Substitutions in a minibinder against a DinB family protein

The target was a DinB family protein from Actinomycetes: MPLVEAELDRRHPDRPKFRPTTPDGFREAWDLNERLWEATVARARRLPPDRLHESVDGEWSFIQTLRHLAFATESESWVGRCILGDSSPWHPLSLPWDQMDPRPGVPHDRDARPSLDEALALRLEGMAMTRRMVGSLTDERLDSRTEPLMGPGWPDEGETFPVRECLLVVLNEEWWHRIFAERDLAALEERG

The starting minibinder was: MRLFFLFFYLITNASAEDIRKLSESVKKVGGLDILAAMDIVRNLERSEKFRKKIKEDPELKKEFEKFKKEAKKQLKEYLKSEGYKVD

Computed backbone of the complex, before any changes:
Amino acid sequence: MPLVEAELDRRHPDRPKFRPTTPDGFREAWDLNERLWEATVARARRLPPDRLHESVDGEWSFIQTLRHLAFATESESWVGRCILGDSSPWHPLSLPWDQMDPRPGVPHDRDARPSLDEALALRLEGMAMTRRMVGSLTDERLDSRTEPLMGPGWPDEGETFPVRECLLVVLNEEWWHRIFAERDLAALEERG
Amino acid sequence: MRLFFLFFYLITNASAEDIRKLSESVKKVGGLDILAAMDIVRNLERSEKFRKKIKEDPELKKEFEKFKKEAKKQLKEYLKSEGYKVD
């Protein structure tokens, strides 16, 4: 496995930065993530708006990807619900995976077509929440567990998770969805 | 492609059937998707909840070991096709 890991890191030199081990490391990773996504969004803005709703190879559209990351990182799942204990209603434009069992209050409006700016407004709220959370992150908090989840939704009521694990999985989602979004944007640009 | 669902779902709810689906999907993908599959392996092996699940569920453990082997095989084939020497 060490040879596999070294090759992955060589192919993607920013990838190891998305697996930090300290509170400062998480703050630096989130700063980097924000910069990388700003560049990806800028690239997307150069395309005709309708193209941002097109699927490439059966993947989510660019807009659906932003809605999914809002679901994954914001108040409704990993940072807000798990780490911060936020019980606010899910935003109607949040997008979980297609095969999620129906859950009270969790939206599944796959056919919604918000504008880029509408999707970004939702997305940036979640990113700002995460920035504030990692900004106050300590070794003690990073090594702690979430409180048991309250109320209906996803993840299930009563569950707990290591805070470190929640943050690492969020960073993994942020990294890979951006990489796939960039691949899709390249294909969309070639469509003329 | 829906290969990479919300990752916390896999940590919290993965079944042997879910892992079998991942194994079949990784056979059909190339390039970056194989690299992502290796990160799924890493995150699942690191997860406290998933480690407990495979300790308590031999069928899930068996399917996870198969998934790891398949992902590693695909990665080696991919790296070889890119001109790297791998064993």

All structures were generated by models, and the effects on binding were predicted from them rather than measured.

The first variant changed L to S at binder position 6, and computed binding went up. The loop leucine had no steady partner, whereas serine lay against target W97. Nearby, binder R2 gained a salt bridge to target D57, and binder F4 moved from target F180 to W60. The smaller residue may have let the loop settle differently. This became the working design.

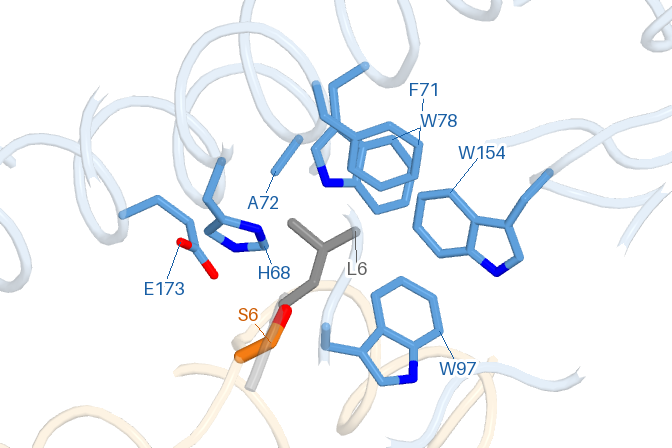
L to S at position 6 near target H68 and W97, with the old side chain gray, the new one orange and target residues blue. The close-ups each come from a single predicted structure, whose polar contacts are dashed; the discussion ignores those that don't recur across predictions.

With D to R at position 39, predicted affinity was far lower. The aspartate, in helix 3, had formed a salt bridge with target R15 and a hydrogen bond with W176. Arginine reached target E5 but brought positive charge close to R15. The whole binder shifted and its R2 lost target D57, so the cost may have extended beyond the local charge reversal.

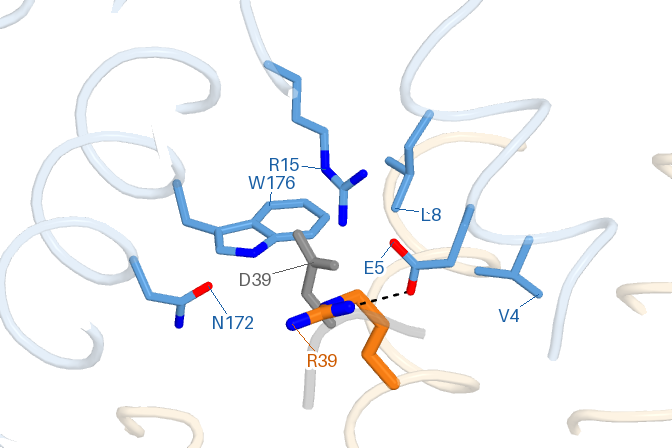
D to R at position 39, with target E5, R15 and W176.

The next variant combined F to Q at position 4, F to L at 8, N to V at 43 and R to E at 46. Computed binding rose. Binder Q4 traded contact with target W60 for a hydrogen bond to the G58 backbone, while binder L8 kept the phenylalanine's target neighbours, A72, W78, W154, V169 and E173. In helix 3, previously glancing contacts gave way to V43 resting against target N172 and E46 pairing with target R19. The new charge pair plausibly helped, though its contribution was not isolated. All four substitutions entered the working design.

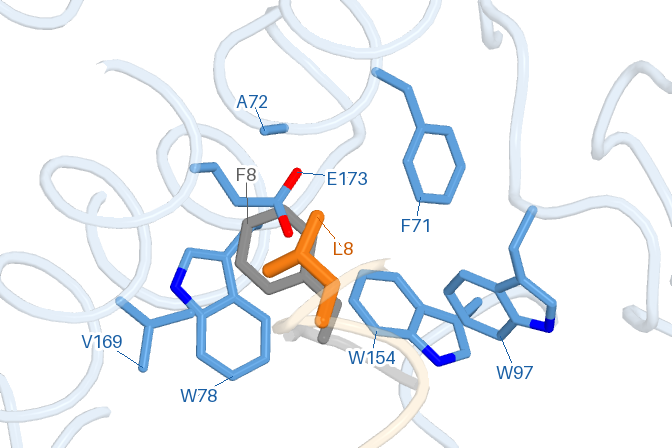
F to L at position 8, among target A72, W78, W154, V169 and E173.

Changing V to A at position 86 left predicted affinity about the same. This loop valine had only grazed target L3, so there was probably little to lose when alanine made no lasting contact. The working design kept valine.

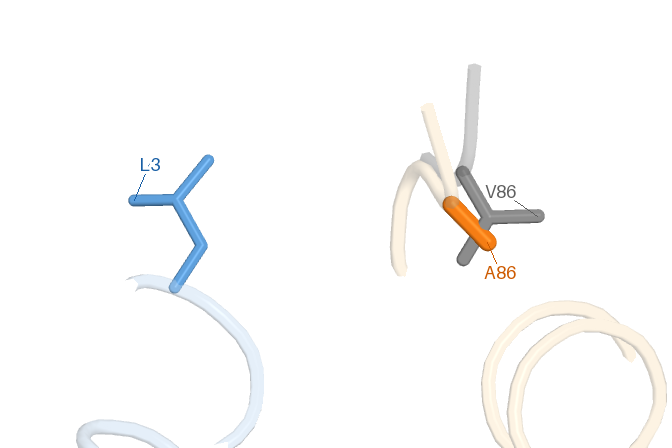
V to A at position 86, beside target L3.

L to M at position 75 made no appreciable difference to computed binding and was not retained. From helix 5, leucine touched target V4, and methionine reached target L8 as well. Either hydrophobic side chain seemed adequate for this patch.

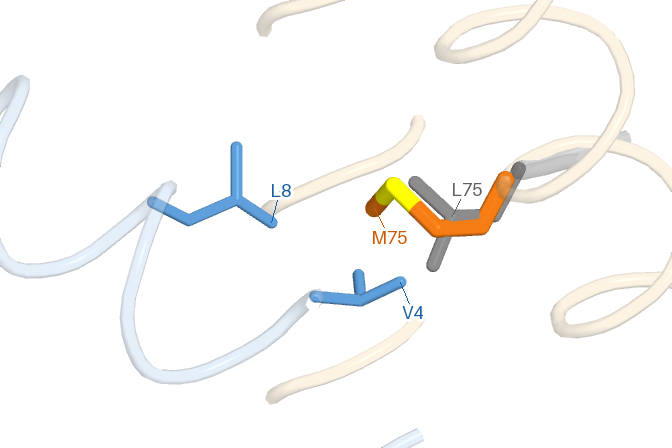
L to M at position 75, with target V4 and L8.

Q to N at position 4, L to K at 8, Y to R at 9 and D to E at 39 together lowered predicted affinity. The shorter N4 lost the hydrogen bond to target G58. Binder K8 found polar partners in target H68 and E173, but placed a charge among largely hydrophobic residues, where shedding water may have been costly. Binder R9 stayed with target W97 and Q99, and E39 kept the salt bridge to target R15 but lost the W176 hydrogen bond. No single substitution could be blamed.

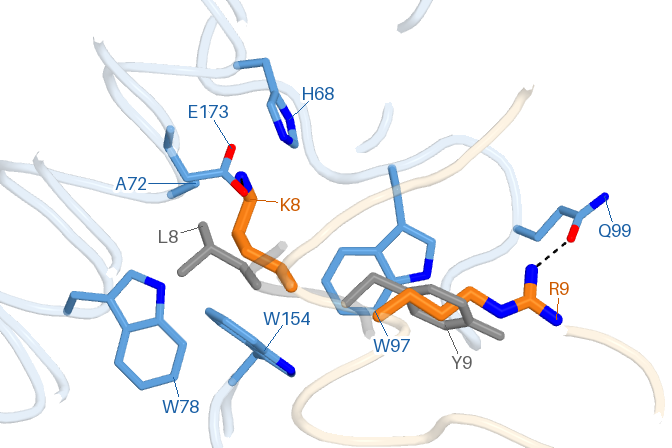
L to K at position 8 and Y to R at 9, with target H68, W97, Q99 and E173.

When Q to F at position 4 restored the original residue, computed binding held steady. The ring lay against target E59 and W60, apparently compensating for the lost hydrogen bond to G58. This suggested that the earlier four-part gain owed little to glutamine, which nevertheless stayed in the working design.

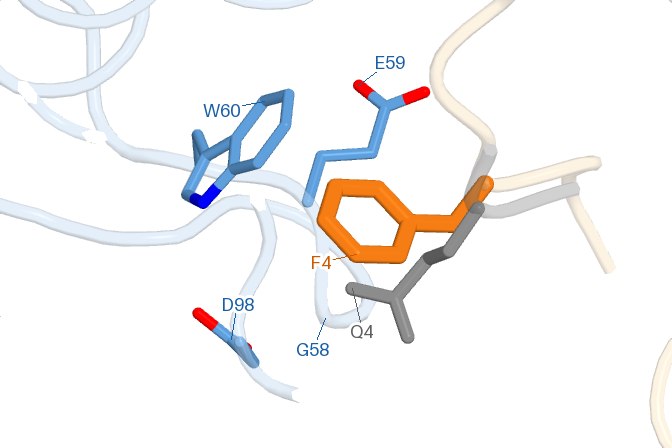
Q to F at position 4, near target G58, E59 and W60.

D to Q at position 33 sent computed binding down. The helix 3 aspartate had paired with target R183, despite sitting near the like-charged E59. Neutral glutamine touched target F180 instead, and the binder's R2 and Q4 lost their links to target E59 and G58, respectively. The salt bridge to R183 appeared to be worth the nearby repulsion.

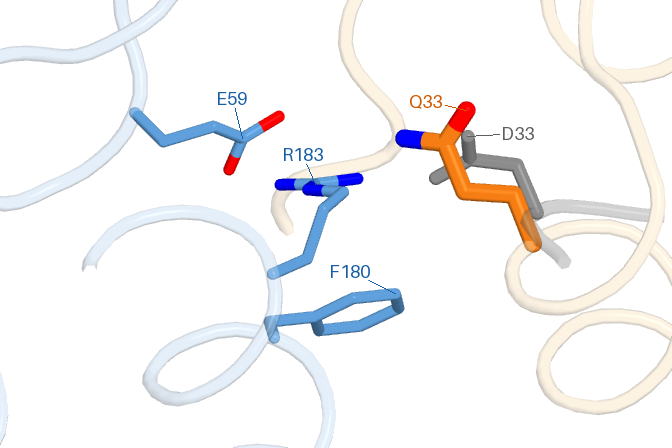
D to Q at position 33, with target E59, F180 and R183.

Another variant carried R to Y at position 2, Q to S at 4, S to V at 6 and A to E at 36. Its predicted affinity was much lower. Binder R2 had formed salt bridges with target D57, E59 and D184, while tyrosine found no stable partner. Valine could not make the hydrogen bond that S6 now made to target H68. Binder S4 bonded to target E59, and both S4 and E36 touched target F180. Losing the loop's polar anchors was a likely cause, though the effects were not separated.

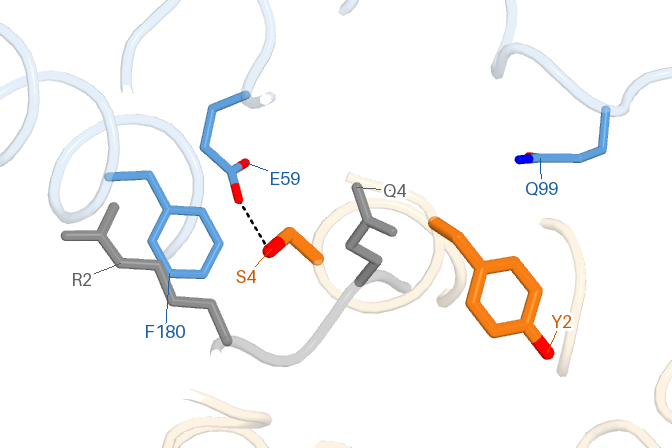
R to Y at position 2 and Q to S at 4 near target E59, Q99 and F180, with the old binder laid onto the new pose.

With R to P at position 42, S to G at 47, E to Q at 48 and E to R at 82, computed binding fell sharply. Proline gave up a salt bridge to target E5 and may have strained helix 3, while glycine lost a hydrogen bond to target E165. Binder Q48 held target R145 by a hydrogen bond instead of a salt bridge, and R82 turned an attraction to target R11 into a meeting of like charges. Any of these could have contributed.

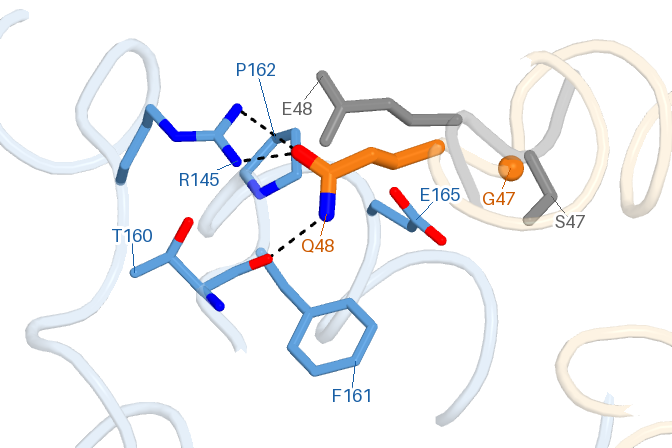
E to Q at position 48 and S to G at 47, with target R145, T160, P162 and E165.

After Y to E at position 78, predicted affinity was essentially unchanged. The helix 5 tyrosine had hydrogen-bonded to target R11, and glutamate made no steady contact despite its complementary charge. That bond seemed dispensable, but the substitution was not kept.

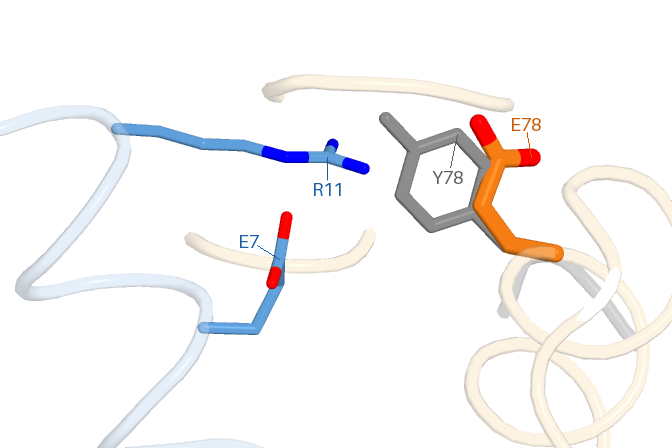
Y to E at position 78, near target E7 and R11.

R to D at position 2, Y to W at 9, A to V at 36 and Y to D at 84 were tried together, and computed binding dropped. Binder D2 lost arginine's salt bridges and presented a negative charge to an acidic patch, a plausible source of the decline. However, binder D84 also lost hold of target E7, and L32 left target I179. Binder W9 still met target W97, and V36 added target F180 to its contact with W176.

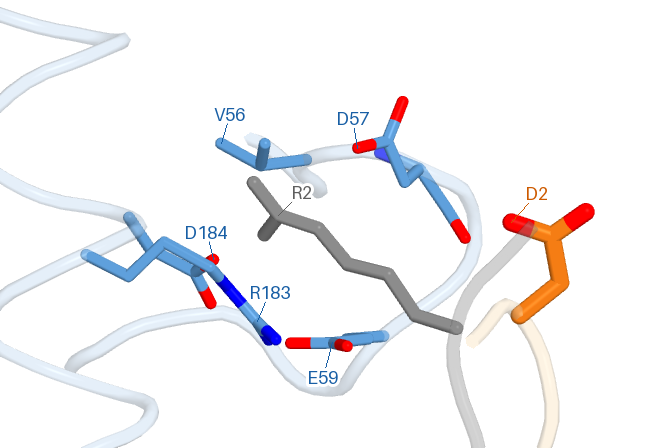
R to D at position 2, with target D57, E59, R183 and D184.

D to R at position 39 was tried again on the current working design, and this time predicted affinity hardly moved. Arginine lost the salt bridge and sat near target R15 and R19, but rested against N172 and W176 without the binder shifting as before. Its earlier cost therefore seemed to depend on the surrounding sequence and pose. Aspartate was retained.

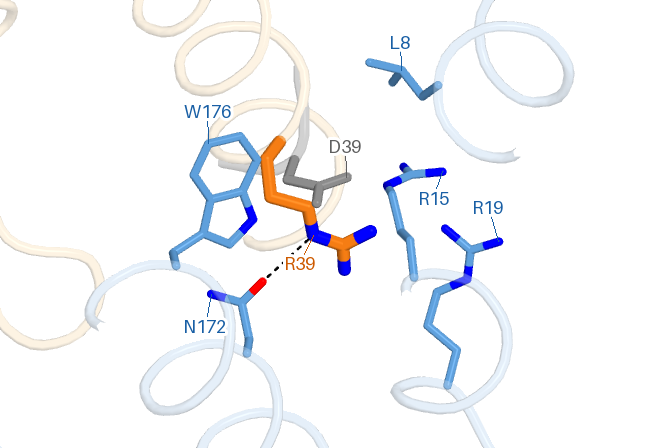
D to R at position 39, among target R15, R19, N172 and W176.

Y to F at position 78 left computed binding level and was not adopted. Without its hydroxyl, the ring only brushed target R11, again suggesting that this hydrogen bond contributed little.

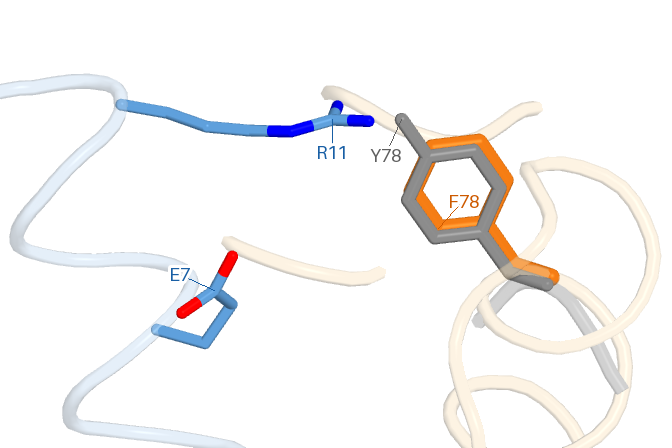
Y to F at position 78, beside target E7 and R11.

For D to I at position 39, predicted affinity was similar to that of the working design, which stayed as it was. Isoleucine exchanged the polar bonds to target R15 and W176 for nonpolar contact with target L8 and W176. Staying against W176, as both tolerated single substitutions did, may have mattered more than charge.

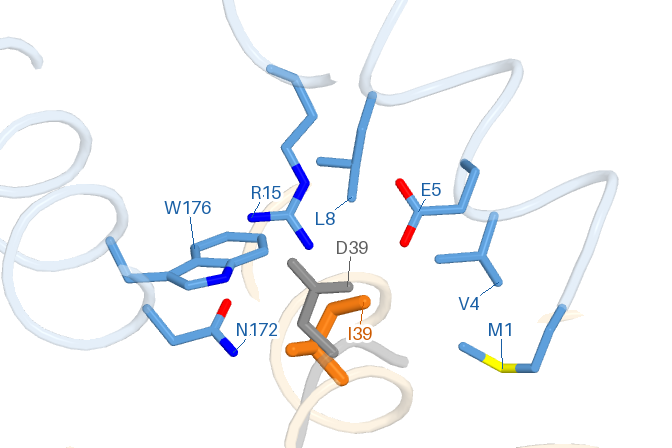
D to I at position 39, with target L8, R15 and W176.

L to G at position 32 reduced computed binding. Leucine had covered target I179, and glycine had no side chain to do so. The lost hydrophobic contact probably mattered, and glycine may also have loosened helix 3.

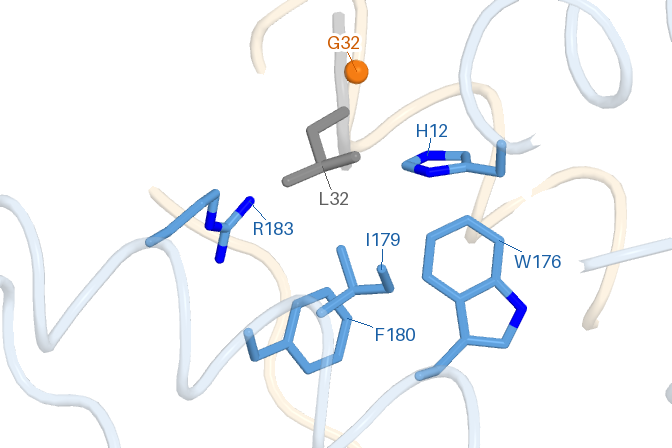
L to G at position 32, near target I179 and F180.

D to W at position 33 gave lower predicted affinity. Like glutamine, tryptophan touched target F180 and surrendered the salt bridge to R183. Even a large aromatic surface apparently could not replace that charge pair.

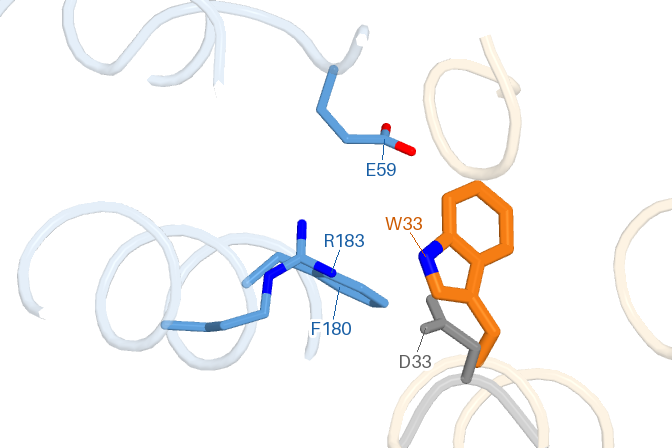
D to W at position 33, with target E59, F180 and R183.

The best design overall carried F to Q at position 4, L to S at 6, F to L at 8, N to V at 43 and R to E at 46. Its interface was confidently modelled, and its predicted affinity was far higher than at the start. Its sequence was: MRLQFSFLYLITNASAEDIRKLSESVKKVGGLDILAAMDIVRVLEESEKFRKKIKEDPELKKEFEKFKKEAKKQLKEYLKSEGYKVD

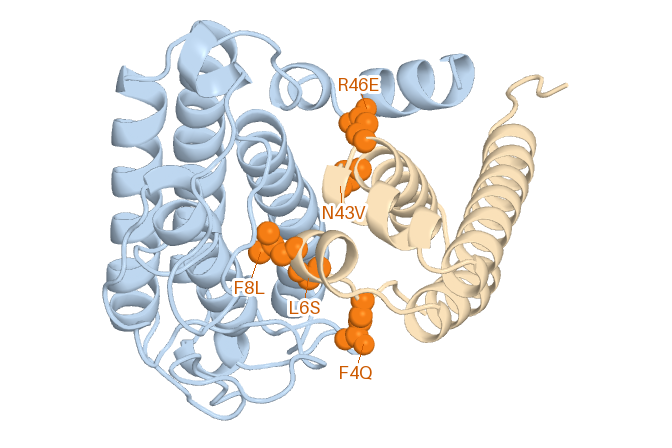
The final complex, with the target pale blue, the binder pale orange and side chains that differ from the start as orange spheres.

Against this target, the predictions most directly favored a hydrophobic residue at binder position 32 against target I179, and an acidic one at 33 facing target R183. Evidence from a single substitution also supported a small polar serine at 6, near target H68 and W97.

Less certainly, the combined variants favored arginine at binder position 2 for target D57, E59 and D184, a hydrophobic residue at 8 among target W78, W154 and V169, and complementary charges at 42, 46, 48 and 82 for target E5, R19, R145 and R11. Binder positions 4, 75, 78 and 86 tolerated the single substitutions tried, as did 39 in the final background. The predictions argued against glycine at 32 and against trading the charge at 33 for bulk, and more tentatively against removing the positive charge at 2, burying one at 8 or putting proline in helix 3.